The target was an SDR family NAD(P)-dependent oxidoreductase from Cyanophyceae, or possibly one domain of it: MKKVIVITGISRGLGRAMTDEFIRLGHTIIGCACSASAVEKLTNQYGNSHQFTCVNVADEKSVREWAAKTLGNYSTPDLLINNAAIINQPRSVWEVNSEEFSQLIDINIKGVANVMRHFLPLLETYDYLENS

The starting design was an 84-residue minibinder: MFTLEEVKKTILDALKAERKANGLPDVKVPPGGFYVKDLTDEFKPEDYSNLPAVLSGPFKDANGNILEDDAEYFTLWIAIKDEN

Folding the sequences together gives this model.
């Protein structure tokens, strides 16, 4: 019944709201956020039953290390939510200024790819039934 | 319960509540707004083509009419264990 849920971007907004609600429903949250102070506050609030880590999802090395630690410390995740994102008005990519475009790519595209690459692709060594 | 549909409902309810609490307008959820991967499958090269395309538009209804191009749209990439 208790599930292990990985969520990125947990410090505020939807990510925080989902974190709070899934914890209230009795699940274990493994979350990350860019802000060390936000991670500290969440850790103080919810204690050692959950894992909160300061990770920038655009930083592939940090995601790799976070995923390795998580899979070493917890059972295989039951749900993975790529919430760390920047929401902008939909427009053609060539109409978005260079700085905004770079931020969109780094977080929304590279960030999701980094997380999925490091949590999913180890099926040869991954036994989710045994770890559930 | 922890079905895909229950997870989606939990996420969407949280989104709506959070937007309302902050005095923000609702975001649009386009057809296929959730990108869902089976957590037990390998992450494959072709999955890169399914990453959220928040820069793409315009969205169209079933009759080919363009939806609001300037609206904020919600999309979310999740992975969940297959449920039988």
């Amino acid at each position: 019944m208790k599930k292990v849920i990985v969520i990125t971007g947990i410090s505020r907004g939807l990510g925080r709201a989902m974190t709070d609600e899934f914890i209230r429903l009795g699940h274990t949250i493994i979350g990350c956020a860019c802000s060390a102070s936000a991670v500290e506050k969440l850790t103080n609030q919810y204690g050692n039953s959950h894992q909160f880590t300061c990770v920038n999802v655009a930083d592939e090395k940090s995601v790799r290390e976070w995923a390795a630690k998580t899979l070493g410390n917890y059972s295989t995740p039951d749900l993975l939510i790529n919430n760390a994102a920047i929401i902008n008005q939909p427009r053609s990519v060539w109409e978005v200024n260079s700085e905004e475009f770079s931020q969109l790519i780094d977080i929304n595209i590279k960030g999701v790819a980094n997380v999925m690459r490091h949590f999913l692709p180890l099926l040869e060594t991954y036994d989710y039934l045994e770890n559930s | 319960m922890f079905t895909l549909e229950e997870v989606k409902k939990t996420i969407l309810d949280a989104l709506k509540a959070e937007r309302k609490a902050n005095g923000l307008p609702d975001v649009k959820v386009p057809p296929g707004g959730f990108y869902v991967k089976d957590l037990t499958d390998e992450f494959k090269p072709e999955d890169y083509s399914n990453l959220p395309a928040v820069l793409s538009g315009p969205f169209k209804d079933a009759n080919g009419n363009i939806l609001e191009d300037d609206a904020e749209y919600f999309t979310l990439w999740i992975a969940i264990k297959d449920e039988n």

The site centred on a target strand running from L79 to N82, with largely hydrophobic helical surfaces on either side: L14, A17, M18 and F22 on one, V112 and M116 on the other. The binder paired its third strand with this strand, making backbone hydrogen bonds from W77, A79 and K81 to target N82, L80 and D78, respectively. Its first helix covered the M18 side, while its second strand and a neighbouring loop covered the M116 side. All structures and binding effects described here came from a predictive model, and none was measured in the laboratory.

Trial 1 was E18H+L55Y+D70T+K81D. Binder E18 had rested on target G13 and L55 on target L104, D70 had grazed the target around P90, and K81 had formed a salt bridge with target D78. Predicted binding went down. H18 added target A17, but Y55 and T70 contributed little, the binder shifted, and D81 kept only the backbone bond. Placing an acid beside target D78 was a plausible cost, though the substitutions could not be separated.

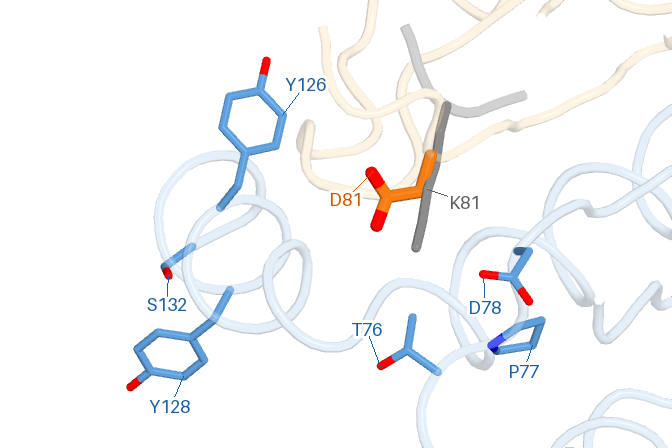
K81D near target T76, P77 and D78, with the old side chain in gray, the new one in orange and target residues in blue. In every panel, a dashed line is a polar contact in that particular model; the discussion ignores those that don't recur across predictions.

Trial 2 was A14F+L15W+F74Y+I80V. Binder A14 had touched target A17, L15 and F74 had both lain against target L14, and I80 had met target L79. This variant's binding was assessed as far weaker than the incumbent's, with no reliable docked structure predicted. Two much larger side chains on the helix face may have overcrowded it, but there were no contacts to check this against.

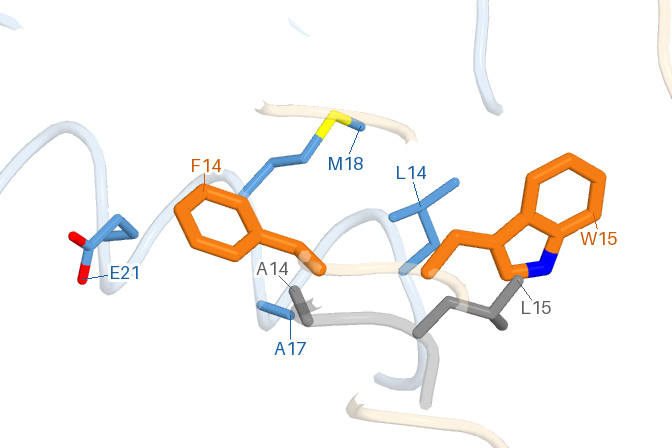
A14F and L15W beside target L14, A17, M18 and E21.

Trial 3 was M1S+L15F+K44P+P45S. Of the old residues, only L15 had a steady partner, target L14. For this variant, binding was expected to be stronger than the incumbent's, and all four substitutions were carried forward. F15 stayed on target L14 and S1 brushed target K3. Binder P44 packed against target L123 and made a backbone hydrogen bond with it, while S45 bonded to the backbone of target P121. The binder resettled, with Y48 moving from target A113 and R117 to target P77, L120 and P121. Moving the proline may have shaped the loop to fit, although no substitution was tested alone.

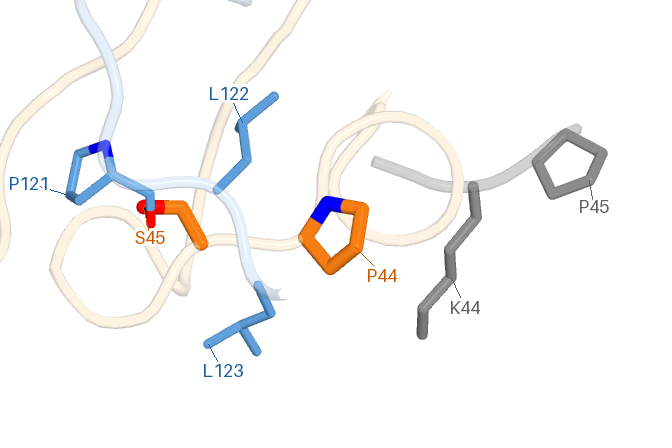
K44P and P45S by target P121, L122 and L123, with the old binder laid onto the new pose.

Trial 4 was E18S+Y48H+F74Y+L76E. Binder E18 had covered target G13 and A17, Y48 had bonded to the backbone of target P77, F74 had touched target L14, and L76 had sat among target M18, I81 and N83. Interaction was predicted to be strongly disfavoured. S18 and Y74 scarcely reached their partners, H48 kept only target L120, and E76 only target N83. Packing had thinned in several places, which probably outweighed a regained salt bridge between binder K81 and target D78.

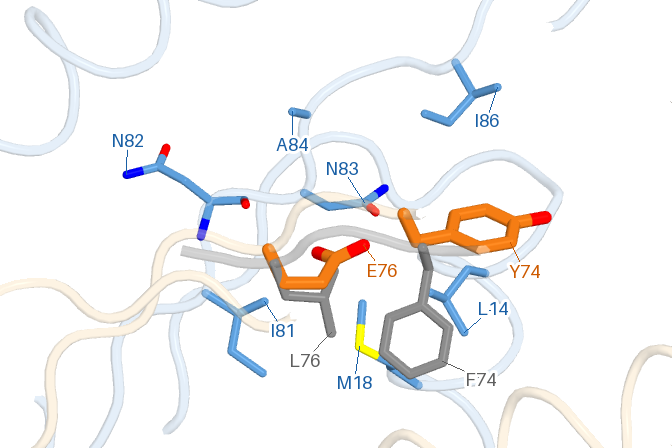
L76E and F74Y with target L14, M18, I81 and N83.

Trial 5 was D13S+E46L+F74R+A79V. Binder D13 had lain near the like charge of target E21, E46 had grazed target P121 and L123, F74 had touched target L14, and A79 had packed on target L80 and L120. Computed binding fell. S13 removed the charge clash, R74 still touched target L14, and V79 added target M116 and L123. However, L46 made no steady contact, and binder S45 and Y48 lost their bonds to the target backbone. The bulkier valine may have nudged the binder out of place.

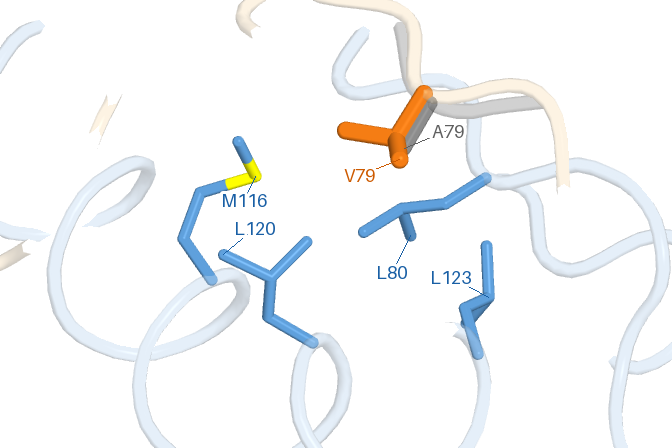
A79V among target L80, M116, L120 and L123.

Trial 6 was E18Y+P44K+W77Y+D82N. Binder E18 had rested on target G13 and A17, P44 had held target L123, W77 had packed on target N82 and V112, and D82 had no steady partner. The modelled binding was weaker than the incumbent's. Y18 kept the same partners, and the binder's new N82 only brushed target L123. Y77 kept the strand bonds but no longer packed on target N82, and K44 exchanged target L123 for a salt bridge with target E124. That bridge apparently did not repay the lost packing and backbone bonding.

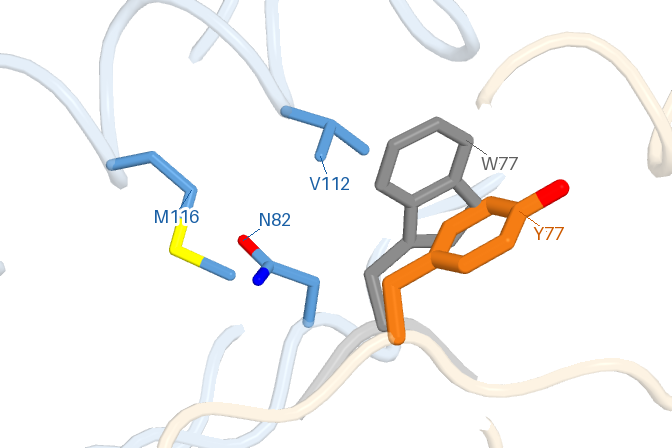
W77Y next to target N82, V112 and M116.

Trial 7 changed only L76K, at the leucine lying against target M18, I81 and N83. We would expect this variant to bind more weakly than the incumbent. The lysine hydrogen-bonded to the side chain and backbone of target N83 but left target M18 and I81. Polar bonds seemed a poor exchange for covering that hydrophobic patch.

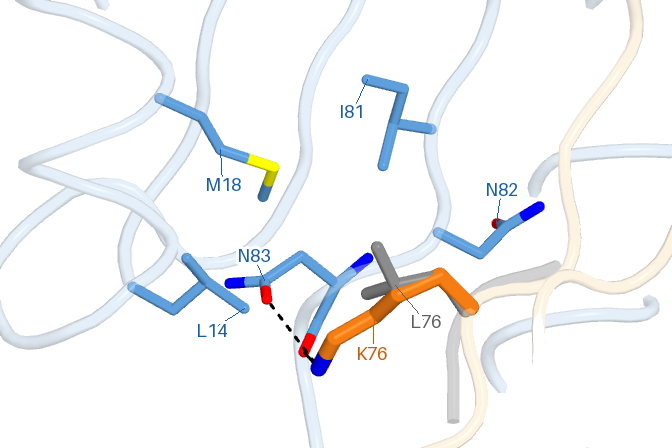
L76K with target L14, M18, I81 and N83.

Trial 8 was Y48F. The tyrosine had packed on target L120 and P121 and bonded to the backbone of target P77. With this substitution, interaction was predicted to be disfavoured. The binder shifted, the ring moved to target A113, and binder K81 lost its bond to the backbone of target T76. As only a hydroxyl had been removed, its hydrogen bond probably helped fix the ring and the surrounding interface in place.

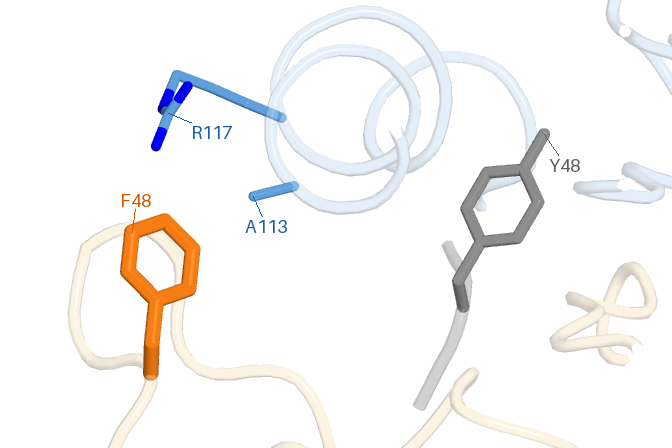
Y48F near target A113 and R117, with the old binder laid onto the new pose.

Trial 9 was F2D. The phenylalanine had nestled among target K3, I5, F22, H27, D78 and L79. Predicted binding dropped. The aspartate found no steady partner, and the binder moved. A short, charged side chain was presumably unable to fill a largely nonpolar niche, even with target K3 at its rim.

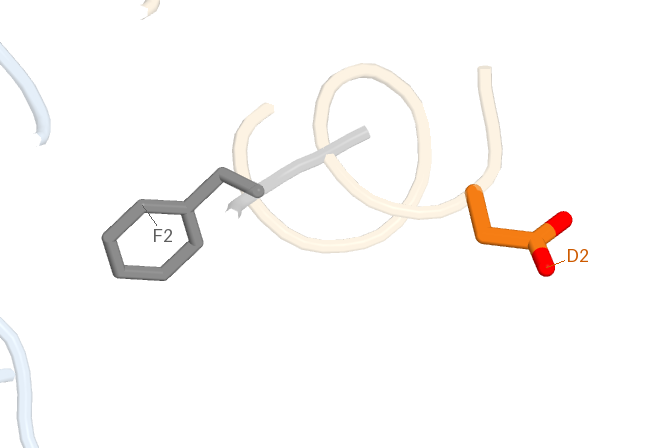
F2D, with the old binder laid onto the new pose and no target residue close enough to be drawn.

Trial 10 was L24K+S45I+L51F+L76N. Binder L24 and L51 had no steady contacts in the incumbent, S45 had bonded to the backbone of target P121, and L76 had covered target M18, I81 and N83. Binding was computed to be much weaker than the incumbent's. K24 remained uninvolved and F51 reached target L120, but I45 lost its hold and binder Y48 let go of target P77. N76 bonded to target N82 and N83 while leaving target M18. A loosened loop and a more polar position 76 could both have contributed.

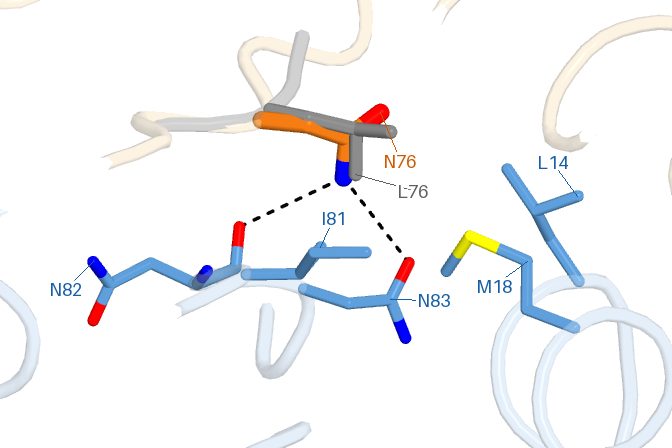
L76N beside target M18, I81, N82 and N83.

Trial 11 was K81I. The lysine had hydrogen-bonded to the side chain and backbone of target T76, packed on target P77 and D78, and paired with the latter's backbone. Here the expectation was weaker binding than the incumbent's. The isoleucine kept the pairing and packing and added target L120, but the bonds to target T76 were gone. Binder S45 and Y48 also lost their hydrogen bonds, suggesting that the lysine's amino group helped position this end of the interface.

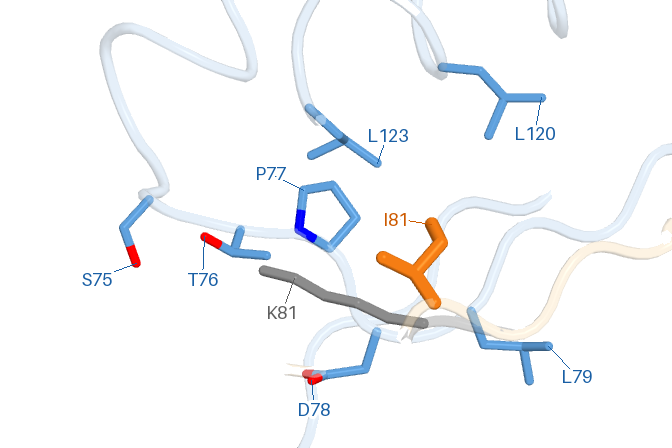
K81I with target T76, P77, D78 and L120.

Trial 12 was L76Y, again replacing the leucine that met target M18, I81 and N83. The model indicated that interaction would be disfavoured. The tyrosine kept all those partners, added target L14 and hydrogen-bonded to target N83, so the contacts did not explain the result. The site may simply have suited leucine's size and shape better than a rigid, polar-tipped ring.

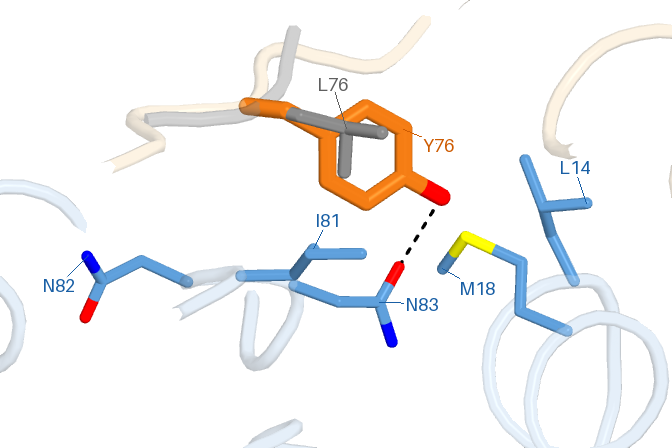
L76Y among target L14, M18, I81 and N83.

Trial 13 was D13E, at the aspartate close to the like-charged target E21. Predicted binding stayed about where it was, and the incumbent was retained. The glutamate had no steady target contact, and small gains elsewhere came with binder I11 leaving target M18. The nearby negative charges had probably been only a minor liability.

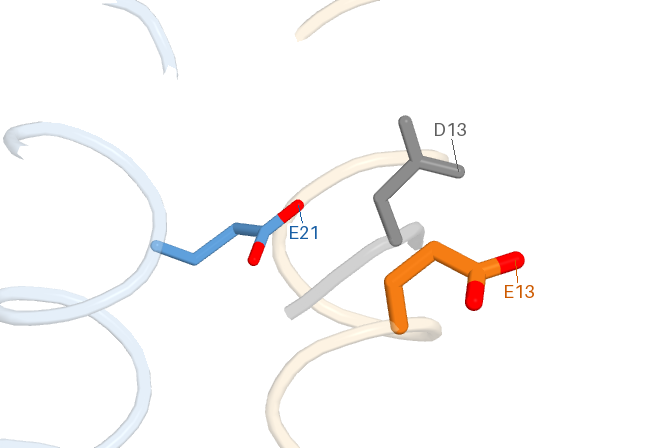
D13E near target E21.

Trial 14 was F2N+T10S+P44L+K81Y. Binder F2 had filled the niche by target I5 and F22, T10 had touched target E21 and F22, P44 had held target L123, and K81 had engaged target T76 to D78. This variant's predicted binding was far weaker than the incumbent's, and no dependable placement emerged. Positions 2 and 81 had each proved sensitive alone, so disturbing several anchors together was a likely cause.

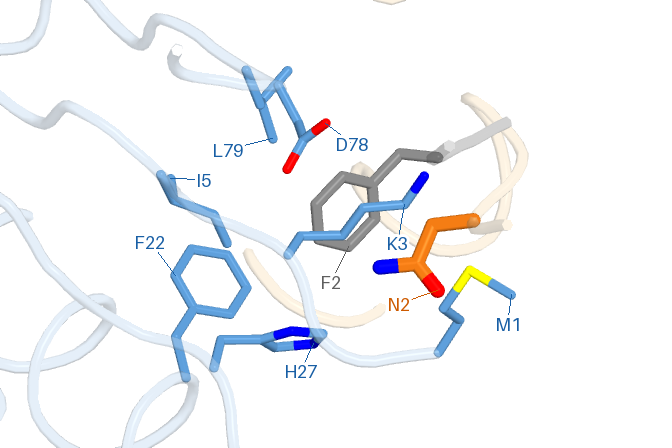
F2N with target K3, I5, F22, H27 and L79.

Trial 15 was K81P, replacing the lysine that bonded to target T76 and paired with the backbone of target D78. We would expect much weaker binding than the incumbent's. The proline only skimmed the target, both sets of bonds disappeared, and the binder shifted. Proline has no backbone NH to donate, so it probably broke the end of the strand pairing as well as removing the lysine's contribution.

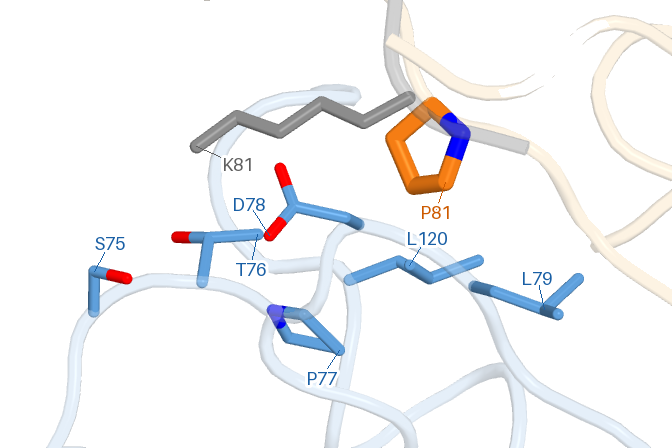
K81P by target P77, D78, L79 and L120.

Trial 16 was K81G, removing the side chain that had engaged target T76, P77 and D78. Interaction was computed to be disfavoured. Glycine kept the backbone bond to target D78 and nothing else, and binder S45 and Y48 again lost their hydrogen bonds. Its loss was milder than proline's, consistent with backbone and side chain making separate contributions here.

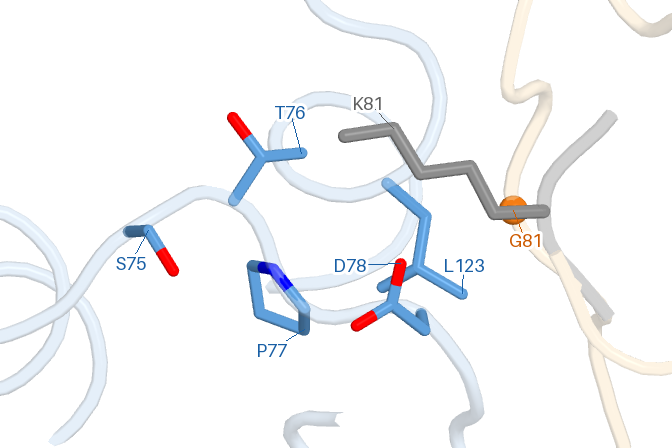
K81G beside target T76, P77 and D78.

Trial 17 was E18W+F43N+P44G+K81E. Binder E18 had lain on target G13 and A17, F43 on target M116 and P44 on target L123, while K81 had bonded to target T76 and D78. Modelled binding fell sharply. W18 gained no new partners, and N43 and G44 lost steady contact. E81 kept the backbone pairing but brought a negative charge next to target D78. Repulsion and a detached, more flexible loop may have compounded each other.

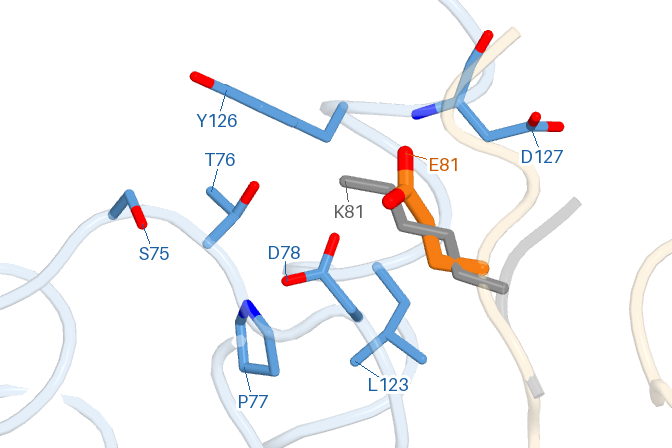
K81E with target T76, P77, D78 and L123.

Trial 18 was N50V, at an asparagine in the second strand with no steady target contact. Binding was predicted to be stronger than the incumbent's, and this variant took its place. The valine packed on target M116. The loop adjusted, with binder E46 replacing S45 as the partner bonded to the backbone of target P121, and binder L76 reached target L14. Valine favours strands and is nonpolar, so it probably suited both its own backbone and the methionine opposite.

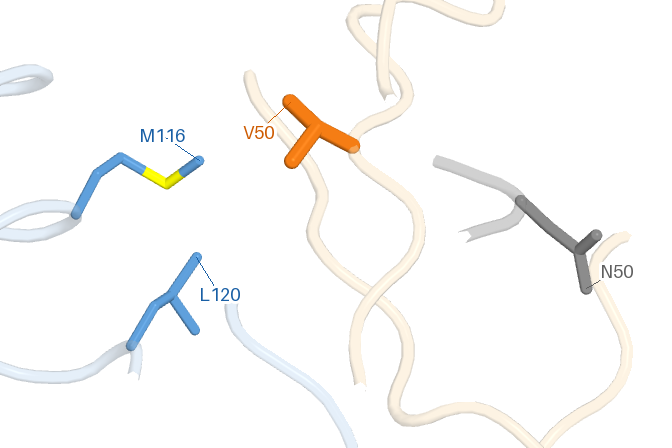
N50V near target M116 and L120, with the old binder laid onto the new pose.

Trial 19 was E46K. The glutamate had packed on target P121 and made a backbone hydrogen bond with it. Expected binding was on par with the incumbent's, so the substitution was not kept. The lysine preserved both interactions and added target L123, which binder P44 released. Charge seemed to matter little at a position that bonded through its backbone.

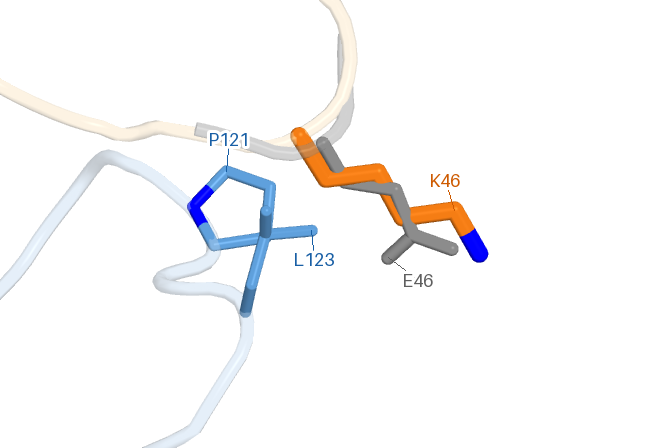
E46K next to target P121 and L123.

The best design overall was that of trial 18, carrying M1S+L15F+K44P+P45S+N50V. It had a confidently modelled interface and was predicted to bind far better than the start: SFTLEEVKKTILDAFKAERKANGLPDVKVPPGGFYVKDLTDEFPSEDYSVLPAVLSGPFKDANGNILEDDAEYFTLWIAIKDEN

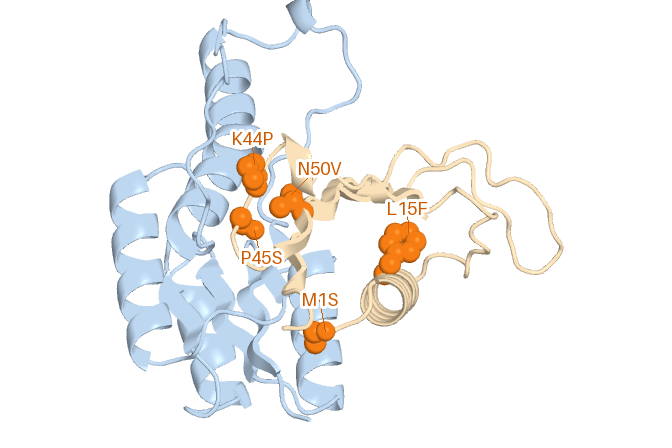
The whole final complex, with the target in pale blue, the binder in pale orange and the side chains that differ from the start as orange spheres.

Against this target, the predictions favoured an intact strand pairing from binder W77, A79 and K81 to target N82, L80 and D78, with nonpolar packing on both sides. That meant phenylalanine at binder position 2 for the niche around target I5, F22 and L79, leucine at 76 over target M18 and I81, and valine at 50 against target M116. The preferred polar groups were precisely placed: the hydroxyl of binder Y48 at the backbone of target P77, and binder K81 at target T76. A loop with P44 and S45 lying along target P121 to L123 was also favoured, though its substitutions were only tested in combination.

The predictions argued against polar or aromatic replacements at binder position 76, an acid at 2, and any of the tested replacements for K81, with proline the most damaging on its own. Large aromatics at 14 and 15 together were suspect. Binder positions 13 and 46 tolerated the single changes tried there, and an extra hydrogen bond or salt bridge did not in itself improve predicted binding.